# Antibody Fv swaps against ribonuclease Z

The target is bacterial ribonuclease Z: MKIKNKDNYVILADEYDDINDFVSFLEYQIPVKFKGQNVVLNLLDYKALTLDQLIMFMKVNTKHRATKQSFVIVTNTVNPDEIPVELVVVPTLQEGEDVVEMEEIERDLGF

The starting Fv, numbered sequentially along each chain, is: VH: QVQLQESGPGLVKPSQTLSLTCSFSGFSGDTALAEFGWIRQPSGKGLEWLAYIFPKNRKEYNPSLKSRLTISKDTSKNQVSLKITSVTAADTAVYFCARFENNAFAYWGQGTLVTVSS VL: DIQMTQSTSSLSASVGDRVTITCRASQRVSNNLAWYQQKPGKAVKLLIYYADKLQSGVPSRFSGSGSGTDYTLTISSLQQEDFATYFCQQNLGFPLTFGQGTKLEIK

Modelled complex:
């Protein structure tokens, strides 16, 4: 797994081409290693990611957001109208970073 | 009680493949879920992590040695193995296996000395 | 890669002293930090996991603290058996990396 540390978040990307394994890996790793950190999940290397595959991240998303941390998925292969509202999904890394900053401001203001 | 024991050749000639085996016991859960690493220590020097094995055969290697390393786990034999190809004198070290648990290497073997010499 | 630095390679102390060993990471490790004890002729022993959690069977005189990039191991009252080499290790990211070690010697 590739890890890029930023000031206020971490960018995570898979090094293997197995989405099912990556989901299971993150469900174990995120609550242990990335506790208290905002997460940007870079899935851009998955050029044919489907809605069903994206929804597999729901469990880790819900658990991580319950700790008052951002969980933002970056992919451009899924129709935005089909994505459940619980998942924050954007098509570029820059937008993912912007969403984390916006959510931190909202949390600081009590929204 | 969790126990780990490394086994290795003691002496290996340069350019050969070093094969190490770690036998583990006292593990009460599903051994397919157990996570292990290999660490080495050259004489008078620090600890160097070599390889890690996760559940479902996901693996990580130290990038400075990645092309030479292979980690594997045989749950039927309660063993974790490490191979290092094309060894040189720089591979002379004490080699440890360790079980990863609770976000640390919680249990270590005693280590096995491997000397690479002509 | 995340580099781990233990600025003190050797430390002399007496039985009963309070000893502090420091470790600095080149990046934030977010409490993904462990402390190990190594004695000649014995297996490496985990002391502290997740920066401040005491491993089962480790005496309560050992404690860990710190956050972000700066972490410490403290021995509140040094005992004869505590003379050893101590390593910090980050396990946030691969490659996993250790500090160079701090050898604690009898004064």
């Amino acid at each position: 797994m590739k890890i890029k540390n930023k000031d206020n978040y971490v960018i995570l990307a898979d090094e293997y081409d197995d989405i099912n394994d990556f989901v299971s890996f993150l469900e174990y790793q995120i609550p242990v290693k990335f506790k208290g950190q905002n997460v940007v999940l870079n899935l851009l290397d998955y050029k044919a990611l489907t809605l069903d595959q994206l929804i597999m991240f729901m469990k880790v998303n819900t658990k991580h957001r319950a700790t008052k941390q951002s969980f933002v998925i970056v992919t451009n292969t899924v129709n935005p109208d089909e994505i459940p509202v619980e998942l924050v999904v954007v098509p570029t890394l820059q937008e993912g970073e912007d969403v984390v900053e916006m959510e931190e401001i909202e949390r600081d203001l009590g929204f | 009680q969790v126990q780990l024991q490394e086994s290795g050749p003691g002496l290996v000639k340069p350019s050969q493949t070093l094969s190490l085996t770690c036998s583990f016991s006292g593990f009460s859960g599903d051994t397919a879920l157990a996570e292990f690493g290999w660490i080495r220590q050259p004489s008078g020097k620090g600890l160097e992590w070599l390889a890690y094995i996760f559940p479902k055969n996901r693996k990580e290697y130290n990038p400075s040695l990645k092309s030479r390393l292979t980690i594997s786990k045989d749950t039927s034999k309660n063993q974790v193995s490490l191979k290092i190809t094309s060894v040189t004198a720089a591979d002379t070290a004490v080699y440890f296996c360790a079980r990863f648990e609770n976000n640390a290497f919680a249990y270590w073997g005693q280590g096995t000395l491997v000397t690479v010499s002509s | 890669d995340i580099q781990m630095t233990q600025s003190t390679s050797s430390l002399s102390a007496s039985v009963g002293d309070r000893v502090t060993i420091t470790c600095r990471a080149s990046q934030r490790v977010s409490n993904n930090l462990a402390w190990y004890q190594q004695k000649p002729g014995k297996a490496v022993k985990l002391l502290i996991y997740y920066a401040d959690k005491l491993q089962s069977g480790v005496p309560s005189r050992f404690s860990g603290s710190g956050s972000g990039t700066d972490y410490t191991l403290t021995i509140s009252s040094l005992q004869q058996e505590d003379f050893a080499t101590y390593f910090c290790q980050q396990n946030l990211g691969f490659p996993l990396t250790f500090g160079q070690g701090t050898k604690l010697e009898i004064k």

All structures and binding effects described here are computed predictions, not measurements.

## Step 1: VH F54V, VH N103S and VL R28E

Problem: Do these swaps reduce the binder's predicted hold on the target?

Solution: Yes, greatly, so the starting design remains the reference, the best design so far. In it, VH F54 rests against target F25, VH N103 touches target V32 and hydrogen-bonds to K33, and VL R28 bonds to the backbone of target K6 and D7. The variant cannot be placed reliably, and no single swap can be blamed.

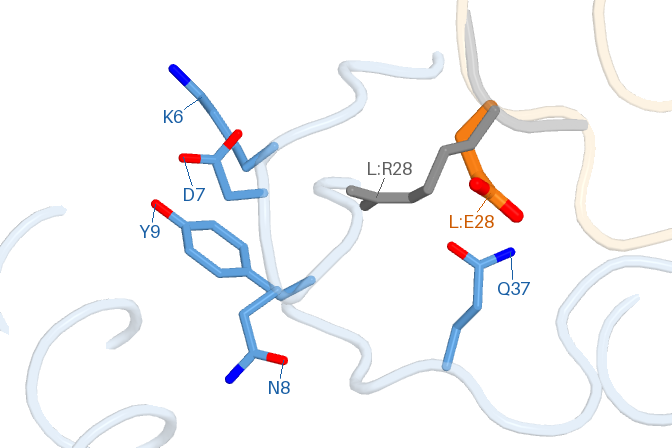
VL R28E overlaid on the starting pose near target K6 and D7, with the old side chain gray, the new one orange and target residues blue. Dashes in these pictures mark polar contacts in a single prediction; the text counts only contacts that most of the models share.

## Step 2: VH K59H, VL Y50H and VL L92F

Problem: What happens to binding in this variant?

Solution: Predicted binding falls sharply, and the reference stands. Beforehand, VH K59 bonds through its backbone to target Y16, VL Y50 grazes target V32, and VL L92 lies against target F34. Without a trustworthy model of the new complex, contacts cannot explain the loss.

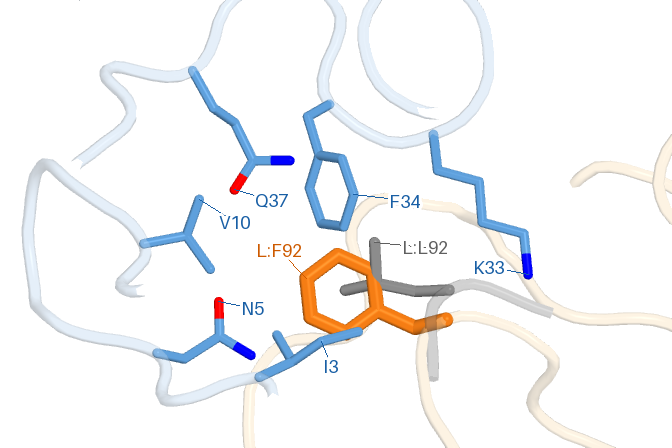
VL L92F among target I3, N5, V10 and F34.

## Step 3: VH E35V, VH N103D and VL Y50I

Problem: Do these swaps affect how the Fv binds?

Solution: They seem to: modelled binding is far weaker, and none is kept. VH E35 normally presses against target Y28 and hydrogen-bonds to it, a bond valine's side chain cannot make. The other swaps alter residues facing target V32 and K33. The variant's placement is uncertain, leaving the cause open.

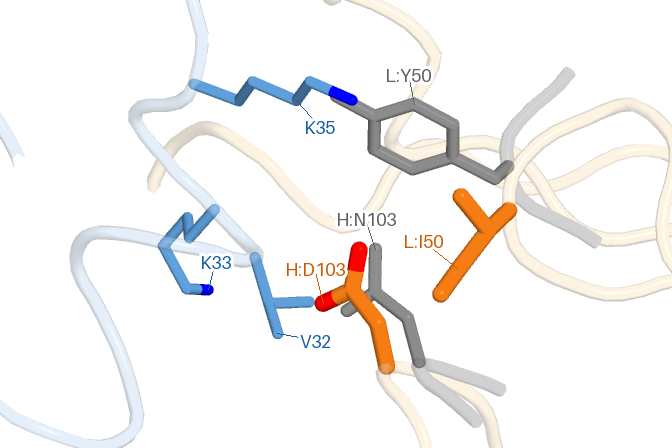
VH N103D and VL Y50I near target V32, K33 and K35.

## Step 4: VH R58Y, VL N32D and VL L92W

Problem: Does this combination loosen the binder's grip?

Solution: Yes, the predicted grip weakens, so the reference stays. There, VH R58 forms salt bridges with target D14 and D21, VL N32 bonds to the backbone of target K33, and VL L92 meets target F34. Losing arginine's charge may contribute, but no dependable pose shows what the replacements do.

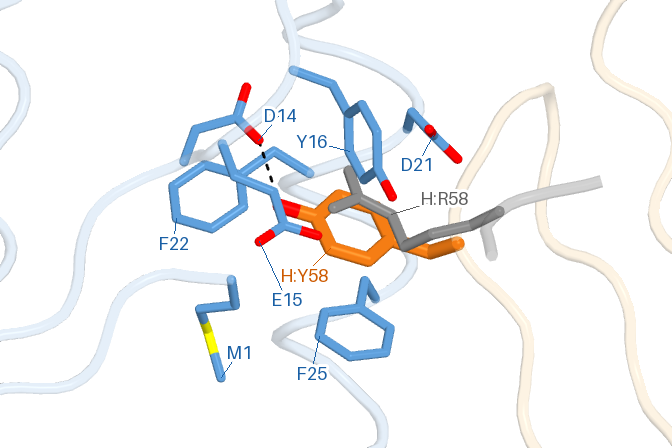
VH R58Y near target D14, Y16, D21 and F25.

## Step 5: VH F54E, VL R28W and VL L92Y

Problem: How does binding respond to these swaps?

Solution: It is predicted to drop steeply, and all are discarded. A charge replaces the VH ring touching target F25, while bulky rings replace the VL side chains meeting target K6, D7 and F34. Any of these could hurt, and the new contacts are unresolved.

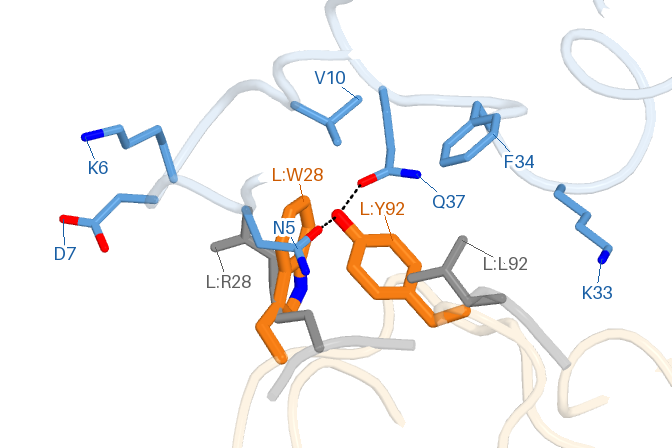
VL L92Y and VL R28W near target K6, D7 and F34.

## Step 6: VL F94Y

Problem: Does VL F94Y make a difference to binding?

Solution: It seems to: predicted binding improves, and this variant becomes the reference. The phenylalanine has no lasting target contact, whereas the tyrosine settles against target I3. That added packing may explain the gain, which comes despite VH N103 losing its hydrogen bond to target K33.

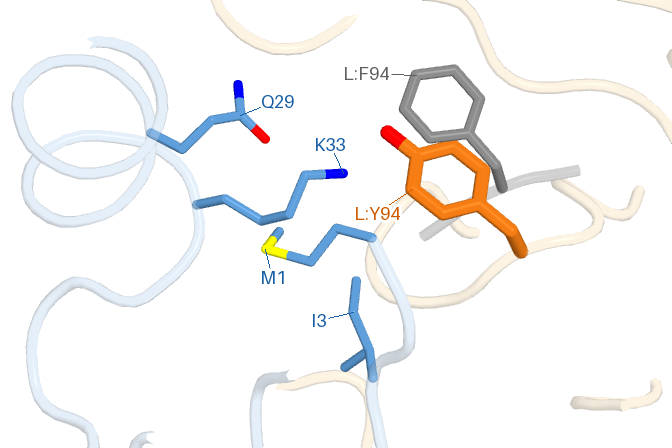
VL F94Y beside target M1, I3, Q29 and K33.

## Step 7: VH N103W, VL V29H and VL S30N

Problem: Do these swaps weaken the hold on the target?

Solution: Yes, the computed hold is much weaker, and the reference is unchanged. Before the swaps, VH N103 touches target V32, VL S30 hydrogen-bonds to target Q37, and VL V29 makes no consistent contact. Every replacement is larger, so crowding is possible, but there is no credible pose to confirm it.

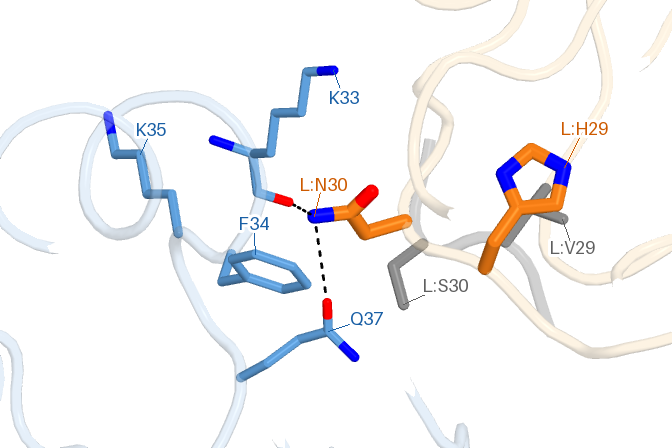
VL S30N and VL V29H near target K33, F34 and Q37.

## Step 8: VL S30I, VL L92F and VL L96S

Problem: What becomes of binding with these VL swaps?

Solution: It is predicted to rise, and all three enter the reference. Where VL L92 meets only target F34, F92 also reaches target I3, N5 and V10 and makes a backbone hydrogen bond to K33. VL I30 still touches target Q37 but loses serine's hydrogen bond, while VL position 96 has no steady contact either way.

Elsewhere, VH K56 gains a bond to target S24, and VL Y94 touches target M1 and bonds to Q29. The VL F92 ring plausibly fills a largely hydrophobic patch, but its effect is not isolated, and it also belongs to the failed combination of step 2.

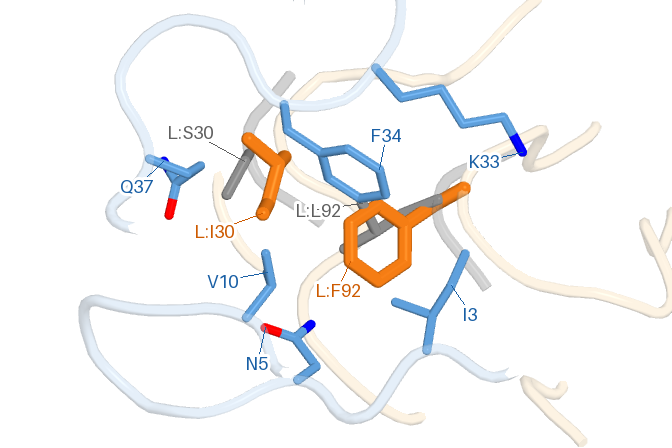
VL L92F and VL S30I among target I3, V10, F34 and Q37.

## Step 9: VH F36W

Problem: Does VH F36W affect binding?

Solution: It doesn't appear to: the prediction is about the same, and the swap is not kept. Neither ring steadily contacts the target, which probably explains why the extra bulk gains nothing.

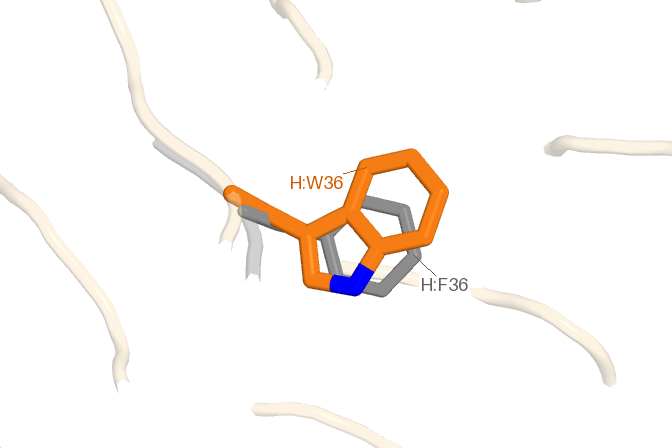
VH F36W, with no target residue close enough to draw.

## Step 10: VH A32S

Problem: Does VH A32S reduce the binder's hold?

Solution: No, the predicted hold is essentially unaffected, and the reference keeps alanine. Neither residue engages the target consistently, so serine's hydroxyl apparently finds no partner there.

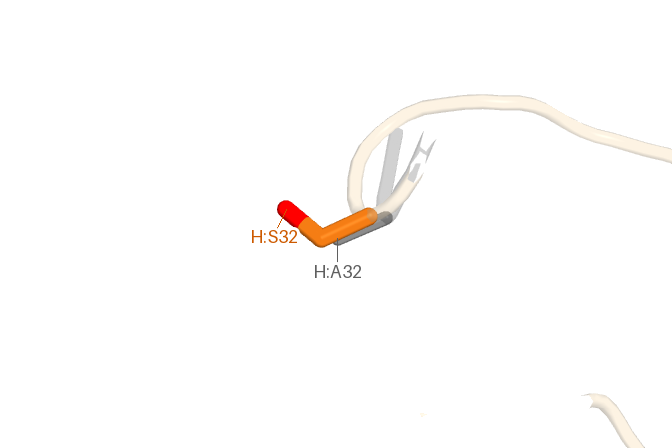
VH A32S, with no target residue within drawing range.

## Step 11: VH R58Y

Problem: What happens to binding with VH R58Y alone?

Solution: Predicted binding goes down, so arginine stays. Tyrosine preserves the packing against target Y16 and F25, touches D21 and bonds to the backbone of M1, but the salt bridges to target D14 and D21 disappear. VL Y94 also loses touch with target M1. A neutral ring seems a poor substitute for a positive charge beside these acids.

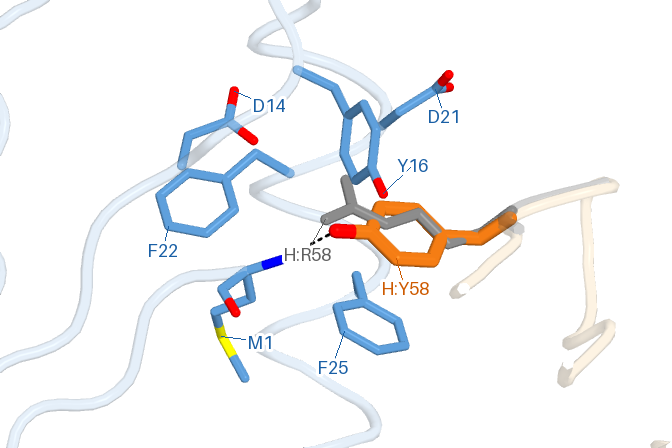
VH R58Y beside target M1, D14, Y16, D21 and F25.

## Step 12: VH F100V

Problem: Does VH F100V change how well the Fv binds?

Solution: It seems to: modelled binding improves, giving a new reference. Phenylalanine only brushes target Y28, and valine has no stable target contact. Meanwhile VH P55 comes to rest on target Y28 and VL F92 on target K33, while VH K56 loses its bond to target S24. The benefit may be indirect, with a smaller side chain letting other residues settle closer.

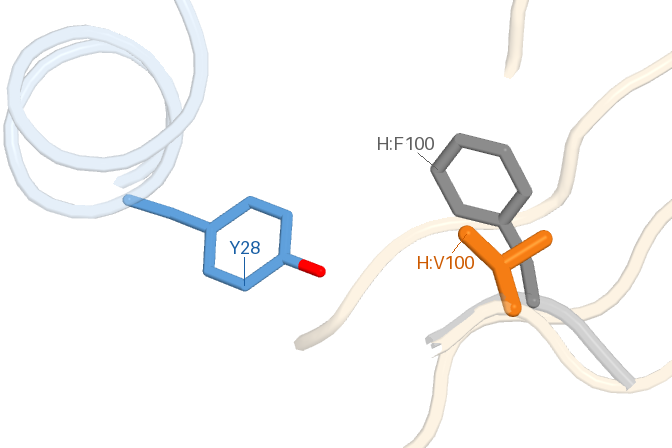
VH F100V near target Y28.

## Step 13: VH F54T

Problem: Does VH F54T loosen the hold on the target?

Solution: Yes, the predicted hold is reduced, and phenylalanine stays. Its ring spans target F25 and Y28, whereas threonine reaches only F25. New packing between VH E60 and target F25 does not compensate. This aromatic face of the target helix appears to suit a broad ring.

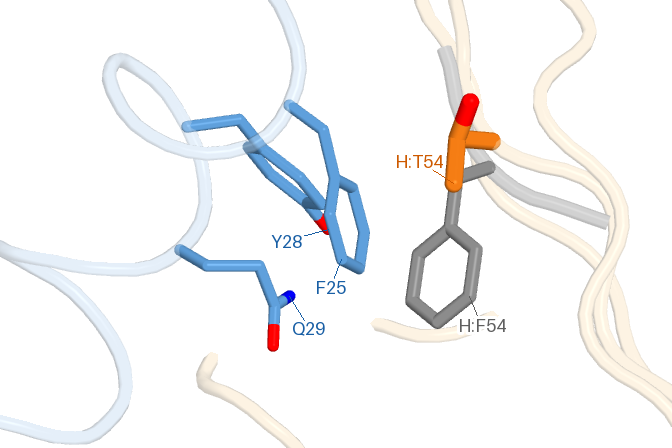
VH F54T beside target F25, Y28 and Q29.

## Step 14: VL I30T

Problem: How does binding fare in the VL I30T variant?

Solution: It is expected to stay put, and the reference retains isoleucine. Both branched side chains lean on target Q37, suggesting that this contact tolerates some polarity. VL F92 stops packing against target K33, at no clear cost.

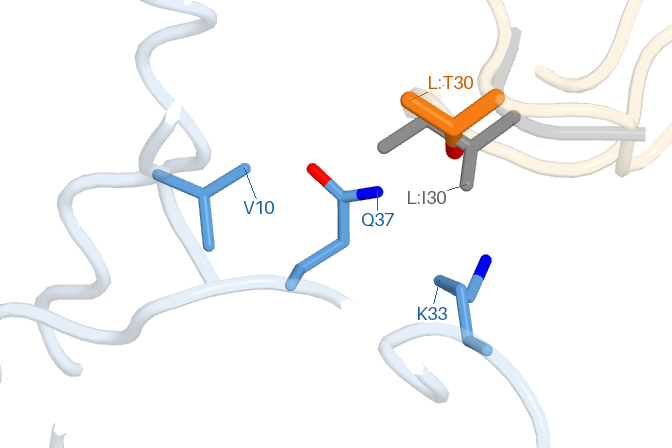
VL I30T near target V10, K33 and Q37.

## Step 15: VH R58I

Problem: Does VH R58I influence binding?

Solution: It seems to: computed binding weakens, and the swap is dropped. Isoleucine touches target D21, S24 and F25 but gives up the salt bridges and the packing against Y16. VH K59 loses its backbone bond to target Y16, and VL F92 its packing on target K33, although VH E60 and VL Y94 gain contacts. Together with step 11, this suggests that arginine's charge matters.

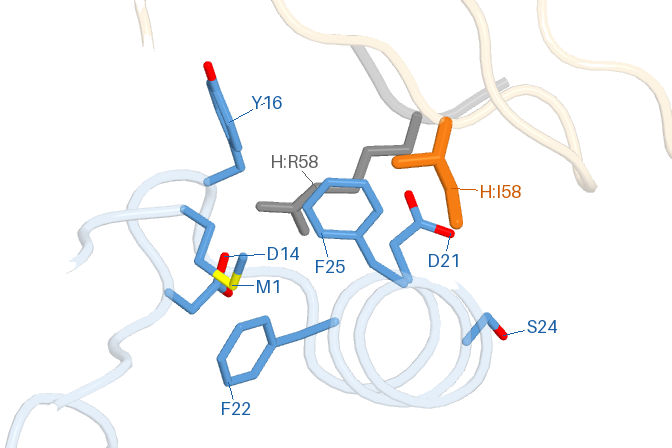
VH R58I among target D14, Y16, D21, S24 and F25.

## Step 16: VL N32V

Problem: Does VL N32V weaken the binder's grip?

Solution: Yes, the modelled grip is weaker, so asparagine remains. It lies against target K33 and hydrogen-bonds to that residue's backbone. Valine, lacking a polar side chain, merely skims K33, and VH N103 loses contact with target V32. The amide probably helps anchor this end of the target helix.

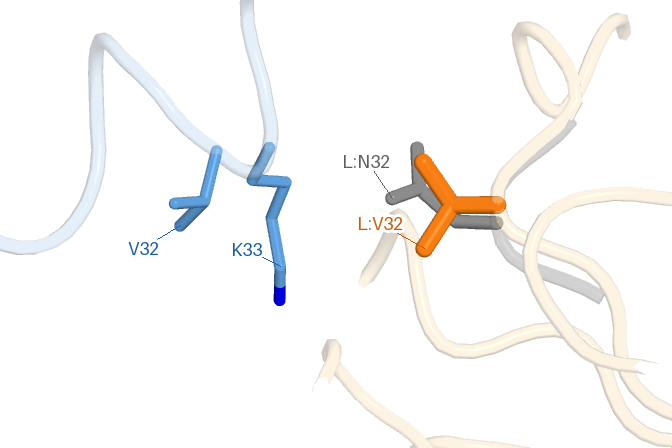
VL N32V beside target V32 and K33.

## Step 17: VL Y94F

Problem: What happens to binding when VL Y94F restores the original residue?

Solution: Predicted binding stays about level, and the reference keeps tyrosine. Phenylalanine loses the hydrogen bonds to target Q29 and K33, but retains contact with I3 and adds M1. Unlike in the starting design, it now reaches the target, which may be why the hydroxyl matters less than in step 6.

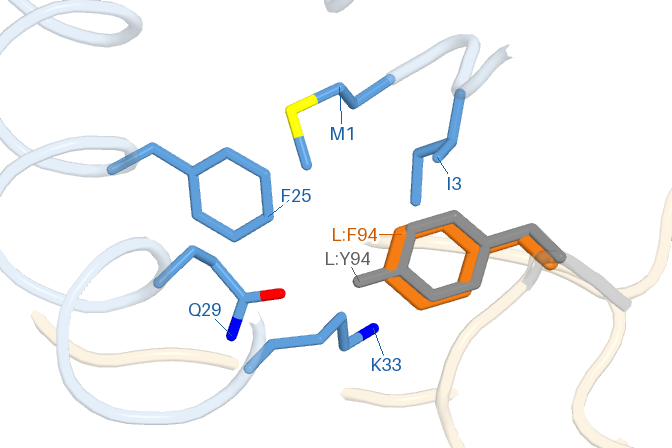
VL Y94F near target M1, I3, Q29 and K33.

## Step 18: VH F54L, VH R58F and VL F92V

Problem: Do these swaps together affect binding?

Solution: They seem to: predicted binding is far weaker, and none is adopted. They remove the VH ring on target F25 and Y28, the VH charge facing target D14 and D21, and the VL ring among target I3, V10 and F34. No convincing complex emerges, and their separate contributions are unknown.

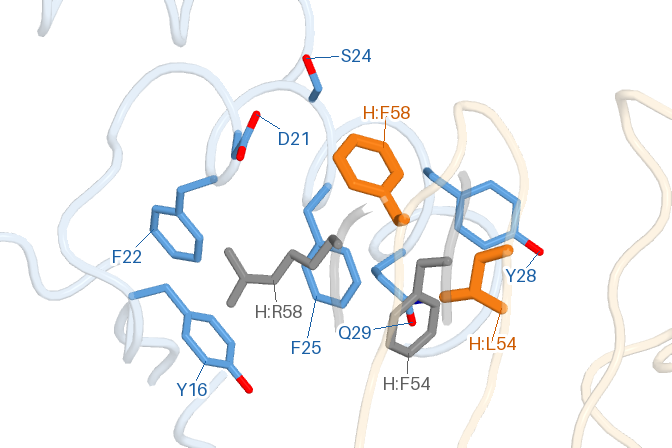
VH R58F and VH F54L near target Y16, D21, F25 and Y28.

## The resulting design and the target's preferences

The best design carries VH F100V with VL S30I, L92F, F94Y and L96S. It is predicted to bind far better than the start, with a confidently modelled interface.

Its sequence is: VH: QVQLQESGPGLVKPSQTLSLTCSFSGFSGDTALAEFGWIRQPSGKGLEWLAYIFPKNRKEYNPSLKSRLTISKDTSKNQVSLKITSVTAADTAVYFCARVENNAFAYWGQGTLVTVSS VL: DIQMTQSTSSLSASVGDRVTITCRASQRVINNLAWYQQKPGKAVKLLIYYADKLQSGVPSRFSGSGSGTDYTLTISSLQQEDFATYFCQQNFGYPSTFGQGTKLEIK

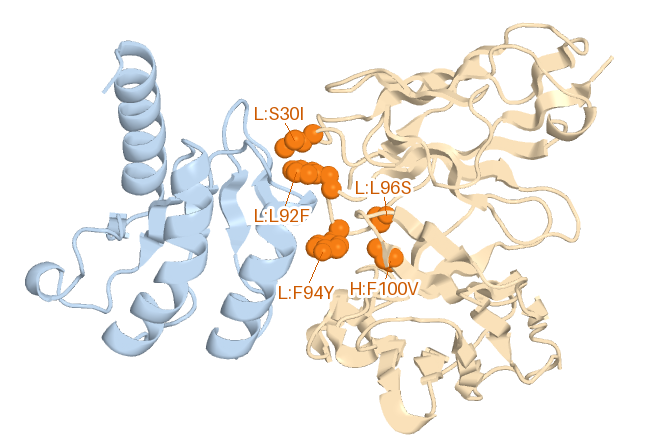
The whole final complex, with the target pale blue, the binder pale orange and side chains that differ from the start as orange spheres.

In VH, the predictions favor arginine at 58, pairing with target D14 and D21, and an aromatic ring at 54, covering target F25 and Y28. They prefer valine to phenylalanine at VH 100. VH E35 also bonds to target Y28, though it is never tested alone.

In VL, they favor asparagine at 32 for the backbone of target K33, and a ring at 94 that reaches target I3. Phenylalanine at VL 92 covers the patch around target V10 and F34, and VL R28 bonds to the target's N5 to Y9 stretch, but neither contribution is isolated. VL 30 accepts isoleucine or threonine against target Q37.

The predictions argue against trading the VH R58 charge or the VL N32 amide for hydrophobic packing, and against shrinking VH F54.